# Reading a Nanobody Interface, Change by Change

Target, a bacterial DUF1844 domain-containing protein: MEKHTTEPLDYPQVNFTNFVISLSTSALFQFGDFPEYEGGKAEKNLPAAKQTIDILDMLNEKTKGNLDQNEASLIQGVLYELKMRYVKEKV

Starting nanobody, numbered sequentially from its first residue: EVQLVESGGGLVQAGGSLRLFCAASGFTSSRDAFAWLRQAPGKRREWVALIVMEDYTKYADSVKDRFTISRDNAKNTVSLQMNSLKPEDTAIYFCARLRLSSEALWGQGTQVTVSS

The two are predicted to dock like this:
Amino acid sequence: MEKHTTEPLDYPQVNFTNFVISLSTSALFQFGDFPEYEGGKAEKNLPAAKQTIDILDMLNEKTKGNLDQNEASLIQGVLYELKMRYVKEKV
Amino acid sequence: EVQLVESGGGLVQAGGSLRLFCAASGFTSSRDAFAWLRQAPGKRREWVALIVMEDYTKYADSVKDRFTISRDNAKNTVSLQMNSLKPEDTAIYFCARLRLSSEALWGQGTQVTVSS
């Protein structure tokens, strides 16, 4: 269904895809990819990144059988990449 | 090897508009996020706008409703439309490509100066 106008949203629309994207975005901040810092590099927060991964793991399990192909591909891809990044950061 | 080149900066009077461009040379993925950040003299670098995939966008409160980030996959570019510019928007603006599996890639920056 087409809409008459598209206005910029202050917040993303609520749906599964956007929720997963919001969590993956939080992980980007937690790995220090946005250097909002005073006089140095952005500080990593690996415990928070692990919590974000655990949340996504729980969502993936709780939603089995209820996701369309795009949703399932997204959350599984995000989980794979975040877990790989977390292992690299812990070493 | 992806490289980011910002352009479109310049001098503009307060209340004016400017459009910045970020050209990505090389391969980008639909899961890549792109961001604009800025750094004013003597101040901390701050994020300005973020776009993930095609239509998931977020903005810093200081630029909300004045700036619009967009992505043109055909031209492999990201742009920032800046309206109602204020002197406090004066900064070097950086484009960044963000990927979940690796550290961010940064451009060289483009200067935006807003005169009163």

The structures here are computed, and so is the direction of every binding change; no measurement has confirmed either.

## 1. Tyr56Ala, Ser101Arg and Ser102Arg

In the reference, Tyr56 in the second binding loop (CDR2) packs against the target's Pro12, Asn18, Ile21 and Ser22. In CDR3, Ser101 lies lightly against target Glu81, Arg85 and Lys88, while the backbone of Ser102 hydrogen-bonds to target Arg85. How is binding affected by making all three changes?

Prediction: Negatively. The variant ranks worse, and the reference stays as it was. The model can't place the new side chains reliably, so there are no new contacts to read. Alanine is too small to replace tyrosine's broad surface, which is one likely cost, but the three changes are not separated.

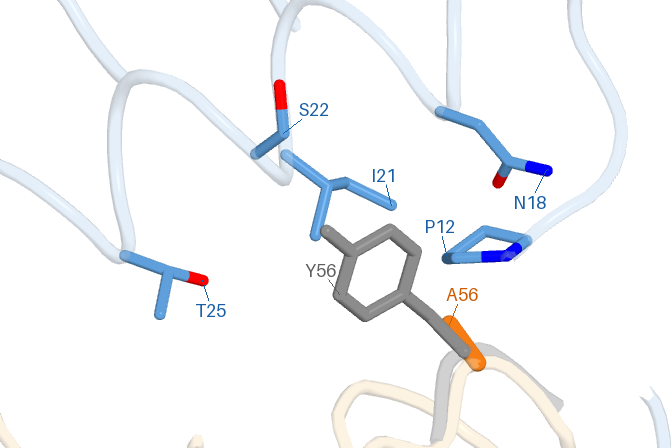
Close-up of Tyr56Ala modelled onto the earlier design's pose, with the old side chain gray, the new one orange and target Pro12, Asn18, Ile21, Ser22 and Thr25 blue. The close-ups each come from a single predicted structure, whose polar contacts are dashed; some don't hold up in repeat predictions, and the text doesn't count them.

## 2. Leu50Asp, Thr57Ser and Arg99Asn

Leu50 in CDR2 packs on target Thr25. Nearby, Thr57 only grazes target Pro12, and Arg99 in CDR3 has slight contact with target Leu28, Asp33 and Arg85. Comment on whether this trio favours or disfavours binding to the target.

Prediction: It disfavours binding. The variant ranks worse, so none of the changes is kept. Again the new side chains have no dependable position. Leu50Asp puts a charge where an apolar side chain had packed, a plausible penalty, though the other two changes may contribute.

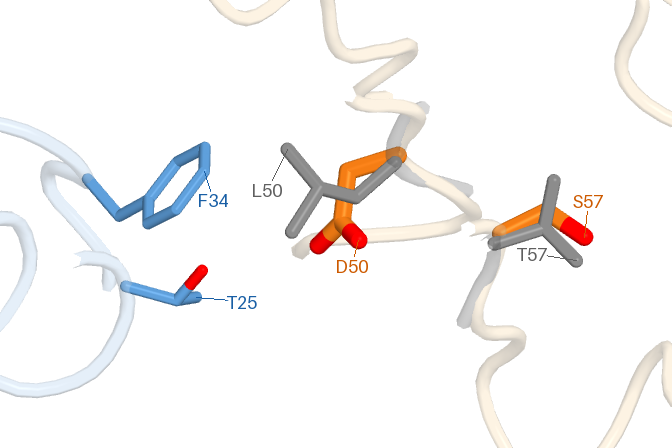
Close-up of Leu50Asp and Thr57Ser modelled onto the earlier design's pose, with target Thr25 and Phe34.

## 3. Ala33Val, Leu98Asn and Glu103Arg

Ala33 in CDR1 has no steady contact with the target. In CDR3, Leu98 packs on target Leu28 and Phe34, and Glu103 sits loosely near target Asp33 and Arg85. After these changes, does the binder bind the target more or less avidly?

Prediction: More avidly, it seems. The variant ranks better, and all three changes join the reference. Val33 now packs on target Leu28 and Phe34. Asn98 keeps both of its old neighbours and adds a hydrogen bond to target Asp33, while Arg103 stays loosely placed, now also near target Glu89. Elsewhere, Arg31 gains contact with target Leu74, but Arg44, Leu100 and Trp106 each lose one. The added apolar contact and the new polar pairing probably help; their shares are unknown.

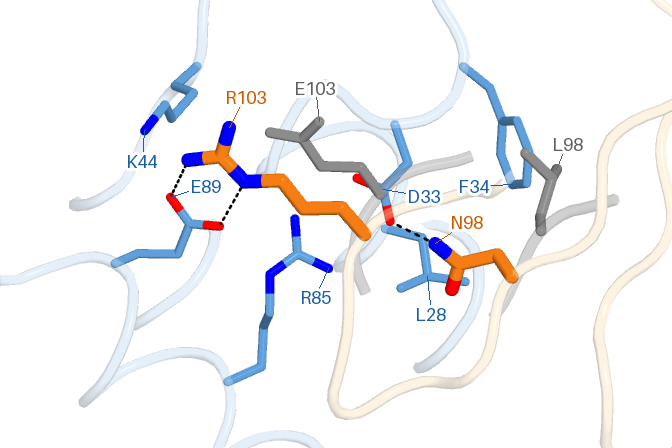
Close-up of Leu98Asn and Glu103Arg, with target Leu28, Asp33, Phe34, Lys44, Arg85 and Glu89.

## 4. Arg31Ser, Met53Pro and Ser101Tyr

Arg31 in CDR1 packs on target Leu74 and forms a salt bridge with target Glu81. Met53 in CDR2 packs on target Ile21. Ser101 in CDR3 packs on target Glu81, and its backbone hydrogen-bonds to target Lys88. How would you describe the impact of the three changes on binding?

Prediction: Negative, most likely, and by a wide margin. The reference is unchanged. None of the replacements settles into a trustworthy position. Serine lacks the charge that pairs with Glu81, so that loss may matter, but the proline and tyrosine changes came with it.

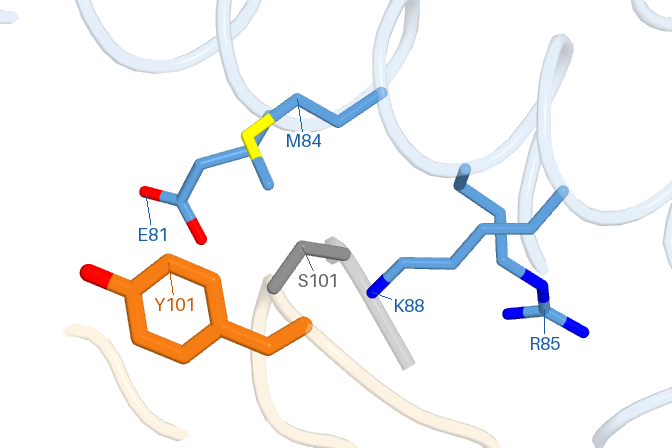
Close-up of Ser101Tyr modelled onto the earlier design's pose, with target Glu81, Met84, Arg85 and Lys88.

## 5. Arg31Ser, Met53Asn and Ala104Arg

Arg31 and Met53 have the roles just described: the first meets target Leu74 and Glu81, the second target Ile21. Ala104, late in CDR3, makes only slight contact with target Asp33. How is binding affected by this combination?

Prediction: Negatively, and strongly so. The reference carries on without these changes. The model gives no reliable placement for any of the three new residues, including Arg104, whose charge might have been expected to suit Asp33. Polar Asn53 is a poorer match than methionine for Ile21, a possible part of the loss.

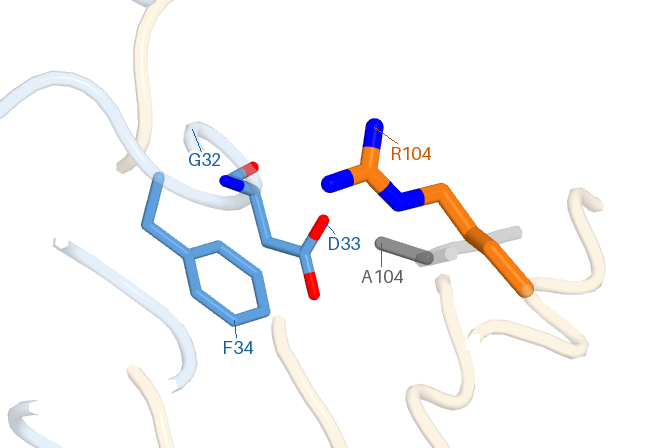
Close-up of Ala104Arg, with target Gly32, Asp33 and Phe34.

## 6. Arg31Leu, Val33Thr and Ala104Ser

Here Arg31, with its packing on target Leu74 and salt bridge to target Glu81, becomes leucine. Val33, which packs on target Leu28 and Phe34, becomes threonine, and the lightly placed Ala104 becomes serine. Comment on whether the changes favour or disfavour binding.

Prediction: They disfavour binding. The variant ranks worse and is set aside. Leu31 still packs on Leu74 but cannot form the salt bridge. Thr33 keeps Phe34 and loses Leu28; Ser104 adds slight contact with Phe34. Ser101 gains a hydrogen bond to Glu81, evidently not enough to compensate. Lost charge pairing and lost apolar contact are both likely factors.

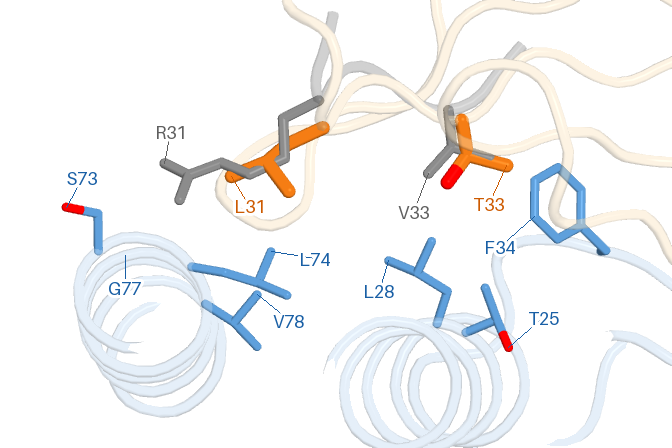
Close-up of Arg31Leu and Val33Thr, with target Thr25, Leu28, Phe34, Ser73, Leu74, Gly77 and Val78.

## 7. Met53Asp, Arg103Leu and Ala104Tyr

Met53 packs on target Ile21. Arg103 hovers near target Asp33, Arg85 and Glu89, and its neighbour Ala104 lightly meets Asp33. After these changes, does the binder bind more or less avidly?

Prediction: Less avidly, it seems, and by a large margin. The reference stands. The new side chains cannot be positioned with confidence. A charged aspartate facing apolar Ile21 is a likely problem, but this variant cannot show how much of the drop belongs to the two CDR3 changes.

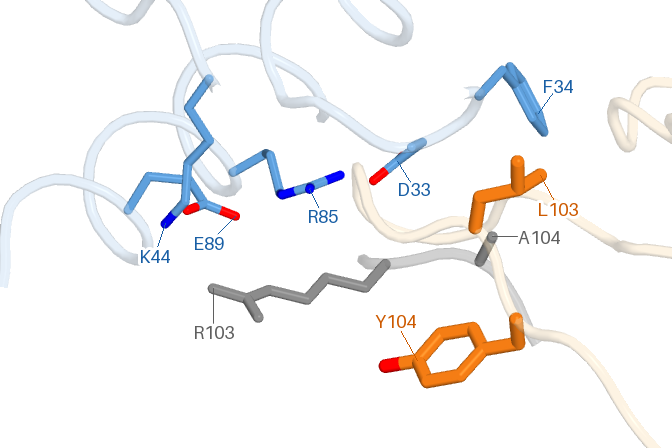
Close-up of Arg103Leu and Ala104Tyr modelled onto the earlier design's pose, with target Asp33, Phe34, Lys44, Arg85 and Glu89.

## 8. Arg31Ser, Arg99Glu and Ser101Thr

Arg31 contributes its contacts with target Leu74 and Glu81. Arg99 just reaches target Leu28. Ser101 packs on Glu81 and holds target Lys88 through its backbone. How would you describe the impact of changing all three?

Prediction: Negative, most likely, and large. The reference is kept. No new contact can be read with confidence. Together the changes remove two positive charges and add a negative one on a binder that faces target Glu81, so weaker charge pairing is a reasonable suspicion, not an established cause.

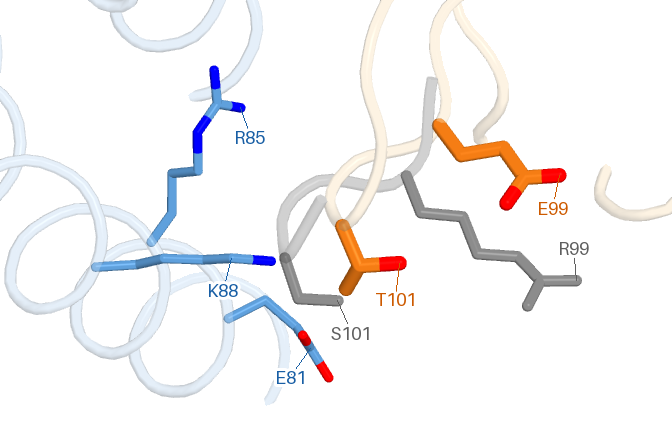
Close-up of Ser101Thr and Arg99Glu, with target Glu81, Arg85 and Lys88.

## 9. Tyr56Trp, Arg103Gly and Ala104Phe

Tyr56 packs on target Pro12, Asn18, Ile21 and Ser22. Arg103 and Ala104 touch their surroundings only lightly, the first near target Asp33, Arg85 and Glu89, the second near Asp33. How is binding affected by these changes?

Prediction: Negatively. The variant ranks worse, and the reference remains. Trp56 exchanges Pro12 for target Thr25, and Phe104 packs on Asp33 and Phe34, while Gly103 no longer reaches Glu89. Other binder residues lose out: Leu37 leaves Phe34, Leu100 leaves Ser24, and the backbone of Ser102 drops its hydrogen bond to Arg85. The larger aromatics may have shifted their neighbours.

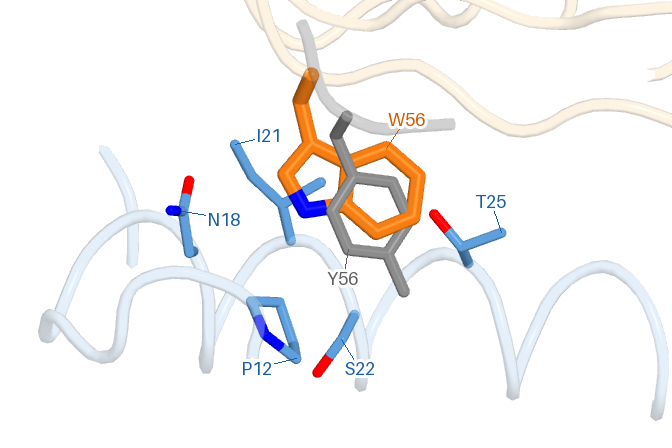
Close-up of Tyr56Trp, with target Pro12, Asn18, Ile21, Ser22 and Thr25.

## 10. Phe34Met

The binder's own Phe34, in CDR1, should not be confused with the target's Phe34. It has no steady contact with the target. Comment on whether Phe34Met favours or disfavours binding.

Prediction: It does neither. The variant ranks about level with the reference, which keeps its phenylalanine. Met34 has no steady target contact either, and swapping one apolar side chain for another away from the interface would be expected to matter little.

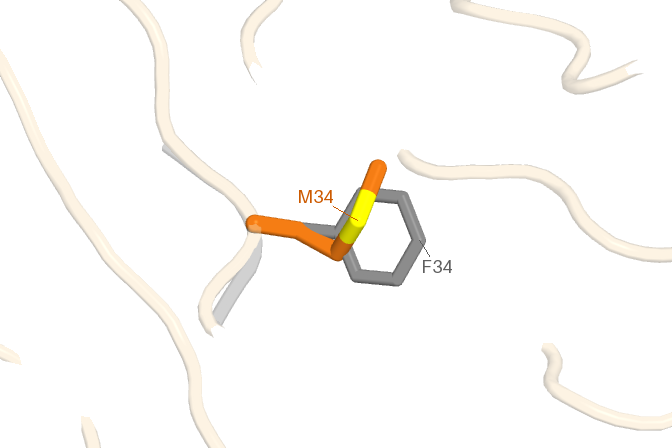
Close-up of the binder's Phe34Met, with no target residue near enough to be drawn.

## 11. Ala104Pro

Ala104 in CDR3 has only slight contact with target Asp33. This time it changes alone. After Ala104Pro, does the binder bind the target more or less avidly?

Prediction: More avidly, it seems. The variant ranks better, and Pro104 enters the reference. It packs on Asp33 where alanine only brushed it. Proline is also more rigid than alanine, so it may steady the loop as well as fill space.

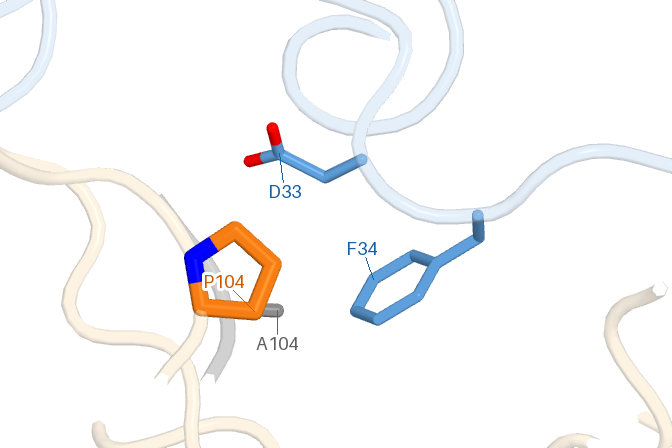
Close-up of Ala104Pro, with target Asp33 and Phe34.

## 12. Tyr56Asp, Leu100Tyr and Ser101Gly

Tyr56 covers target Pro12, Asn18, Ile21 and Ser22. Leu100 in CDR3 packs among target Ser24, Leu28, Val78, Glu81 and Leu82. Ser101 packs on Glu81, with a backbone hydrogen bond to Lys88. How would you describe the impact of the three changes?

Prediction: Negative, most likely, and severe. The reference is unchanged. The replacements have no reliable placement. Aspartate offers neither tyrosine's size nor its aromatic face, a probable loss at position 56; the effects at 100 and 101 can't be told apart from it.

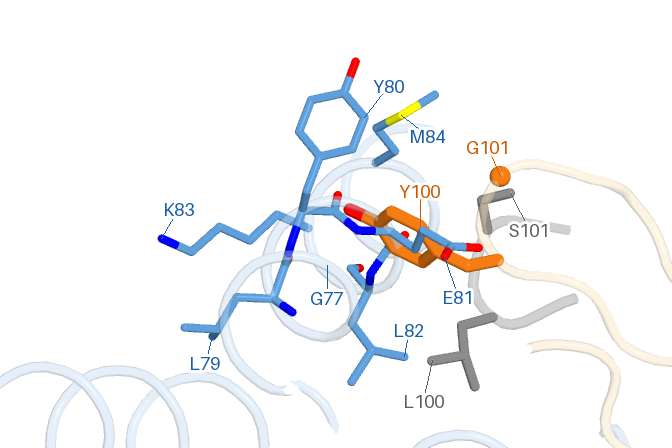
Close-up of Leu100Tyr and Ser101Gly modelled onto the earlier design's pose, with target Gly77, Leu79, Tyr80, Glu81, Leu82, Lys83 and Met84.

## 13. Tyr56Asn, Thr57Asn and Ser101Glu

Tyr56 and Ser101 keep the contacts listed above, and Thr57 grazes target Pro12. How is binding affected when all three change?

Prediction: Negatively, by a wide margin. None of the changes is adopted. Asn56 hydrogen-bonds to target Asn18 and still packs on Ile21, but gives up Pro12 and Ser22. Asn57 has no steady contact. Glu101 retains the packing and the backbone bond to Lys88, yet places its negative charge close to that of Glu81, a likely source of repulsion.

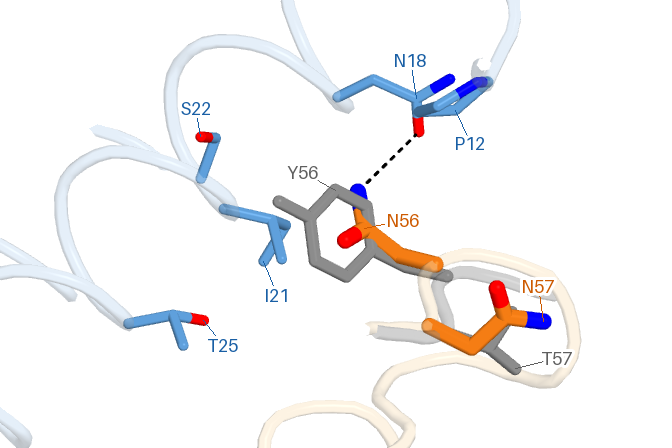
Close-up of Tyr56Asn and Thr57Asn, with target Pro12, Asn18, Ile21, Ser22 and Thr25.

## 14. Ser29Asn, Met53Leu and Leu100Trp

Ser29 in CDR1 has no steady target contact. Met53 packs on target Thr17 and Ile21, and Leu100 on target Ser24, Leu28, Val78, Glu81 and Leu82. Comment on whether these changes favour or disfavour binding.

Prediction: They favour binding. The variant ranks better, and all three changes are carried forward. Trp100 keeps every neighbour leucine had and adds Thr25. Leu53 holds Ile21 but not Thr17, and Asn29 remains without steady contact. Ser101 gains a hydrogen bond to Glu81 as Arg31 loses its salt bridge there. Tryptophan's larger apolar surface is a plausible contributor, though not an isolated one.

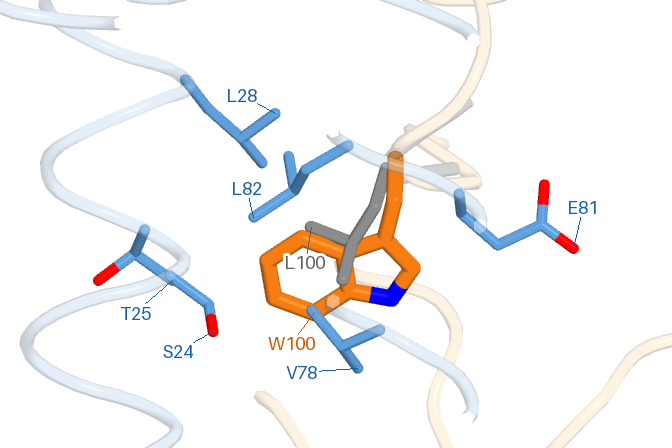
Close-up of Leu100Trp, with target Ser24, Thr25, Leu28, Val78, Glu81 and Leu82.

## 15. Tyr56Leu

Tyr56 still packs on target Pro12, Asn18, Ile21 and Ser22, and now it changes by itself. After Tyr56Leu, does the binder bind more or less avidly?

Prediction: Less avidly, it seems. The variant ranks worse, and tyrosine stays. Leu56 keeps Asn18 and Ile21 but loses Pro12 and Ser22. Leu53 also loses Ile21, while Lys58 gains contact with target Phe29. Leucine is apolar but smaller than tyrosine, so it probably covers too little here.

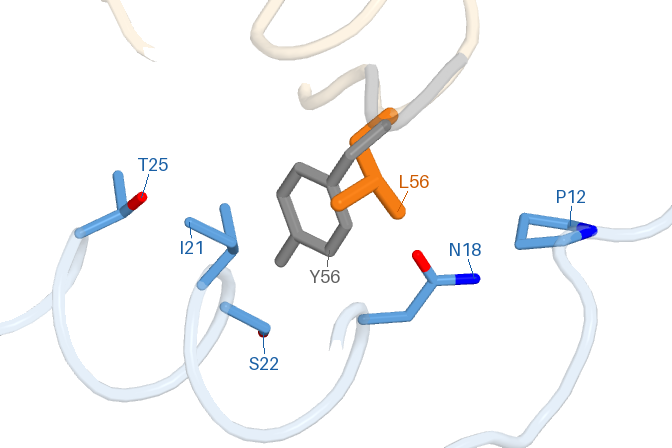
Close-up of Tyr56Leu, with target Pro12, Asn18, Ile21, Ser22 and Thr25.

## 16. Arg31Phe

In the current reference, Arg31 packs on target Ser73 and Leu74 and hydrogen-bonds to Ser73. How would you describe the impact of Arg31Phe on binding?

Prediction: Negative, most likely. The variant ranks worse, and arginine is retained. Phe31 still packs on Leu74 but loses both contacts with Ser73. An apolar ring cannot supply arginine's polar interaction, which probably explains the drop.

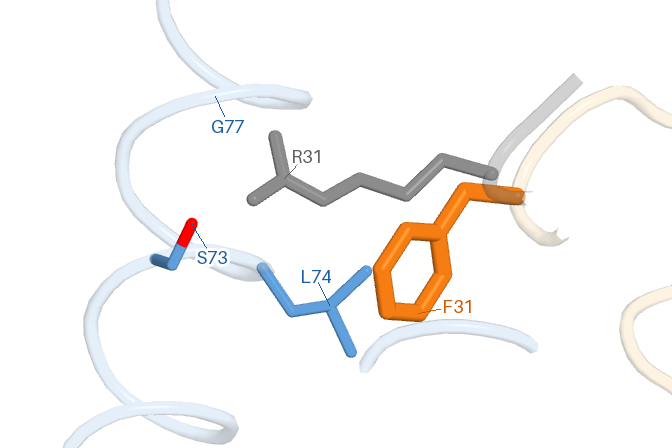
Close-up of Arg31Phe, with target Ser73, Leu74 and Gly77.

## 17. Arg103Ser

Arg103 now forms a salt bridge with target Glu89, but it also lies close to two like charges, target Lys44 and Arg85. How is binding affected by Arg103Ser?

Prediction: It isn't, really. The variant ranks about the same, and the reference keeps Arg103. Ser103 lightly meets Asp33 and Arg85, and Arg31 gains a hydrogen bond to the backbone of Ser73. Arginine's attraction and repulsion may roughly cancel, so little is lost with its charge.

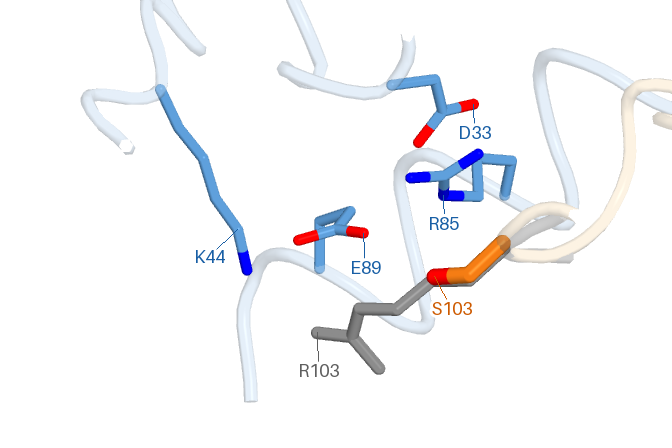
Close-up of Arg103Ser, with target Asp33, Lys44, Arg85 and Glu89.

## 18. Val52Trp

Val52 in CDR2 packs on target Ile21. Comment on whether Val52Trp favours or disfavours binding to the target.

Prediction: It disfavours binding, strongly. Valine stays in the reference. Trp52 actually touches more of the target: Ile21, Ser24, Thr25, Leu74 and Val78. But Arg31 loses Leu74 and Tyr56 loses Asn18. The large side chain probably crowds out its neighbours, a reminder that more contact isn't always better binding.

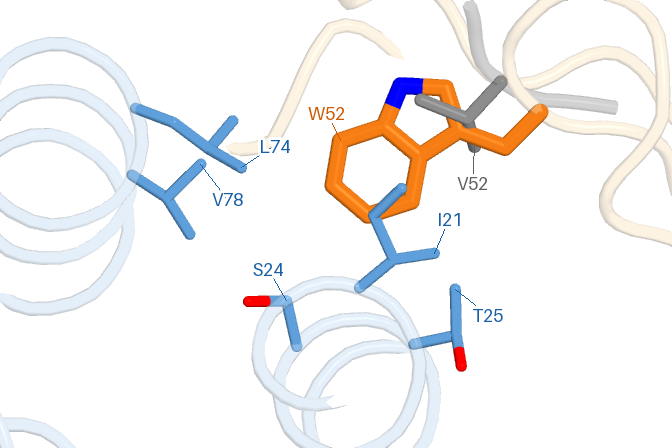
Close-up of Val52Trp, with target Ile21, Ser24, Thr25, Leu74 and Val78.

## 19. Ala35Met

Ala35 in CDR1 packs on target Phe34. After Ala35Met, does the binder bind more or less avidly?

Prediction: Less avidly, it seems, and by a large margin. Alanine remains. Met35 still packs on Phe34, and Pro104 and Trp106 join it there, while Ser62 gains a hydrogen bond to target Glu38. In exchange, Val33 and Trp47 leave Phe34, and Trp47 loses its backbone-to-backbone hydrogen bond with target Pro35. The longer side chain probably displaces better-placed neighbours.

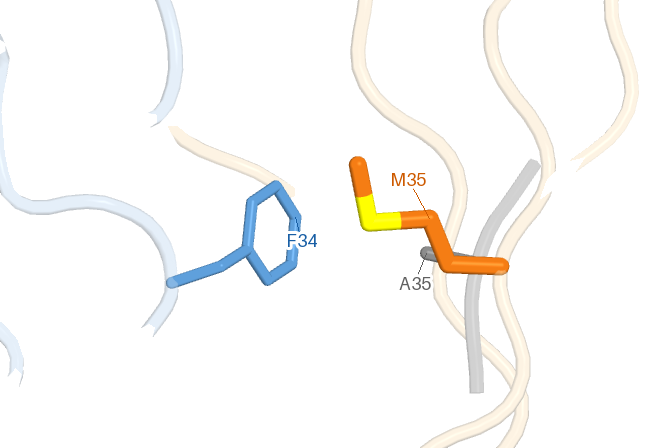
Close-up of Ala35Met, with target Phe34.

## The design that remains

The overall best is the last reference: the starting nanobody with Ser29Asn, Ala33Val, Met53Leu, Leu98Asn, Leu100Trp, Glu103Arg and Ala104Pro. It is predicted to rank far better than the start.

Final nanobody: EVQLVESGGGLVQAGGSLRLFCAASGFTNSRDVFAWLRQAPGKRREWVALIVLEDYTKYADSVKDRFTISRDNAKNTVSLQMNSLKPEDTAIYFCARNRWSSRPLWGQGTQVTVSS

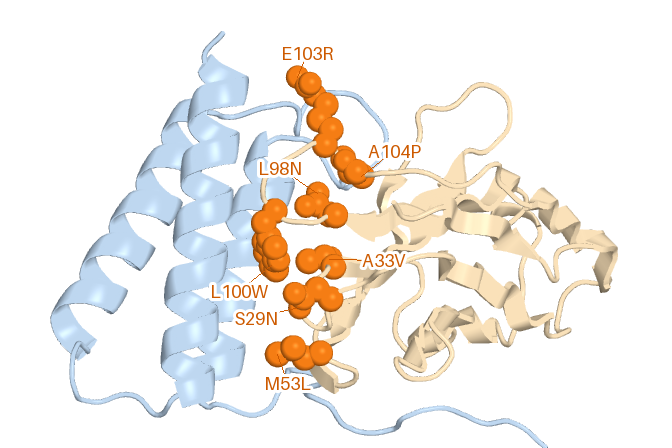
The whole final complex, with the target pale blue, the binder pale orange and the side chains that differ from the start shown as orange spheres.

## What this target wants from a binder

The predictions favor an apolar core with polar contacts around it. At binder position 100, a large apolar side chain suits the pocket formed by target Ser24, Thr25, Leu28, Val78, Glu81 and Leu82; tryptophan arrived there in a successful trio, so its own share is uncertain. Around target Phe34, the predictions favor valine at 33 and small alanine at 35. Methionine at 35 is costly even alone, as is tryptophan at 52, where compact valine meets Ile21.

Position 56 is best left as tyrosine: leucine alone does worse, and every other replacement sits in a losing combination. Position 53 seems to prefer an apolar residue facing Ile21, though no variant isolates it.

At the rim, arginine at 31 earns its place through polar contact as well as packing. Asparagine at 98 can hydrogen-bond to Asp33, and proline at 104, helpful by itself, packs on the same residue. Serine at 101 is worth keeping, since all its replacements appear in losing groups; an acid there would face Glu81. Position 103 is more forgiving, with arginine and serine about equal.

What to avoid, then, is bulk where the fit is already close, acids beside Glu81, and polar or charged replacements for side chains that pack on apolar residues.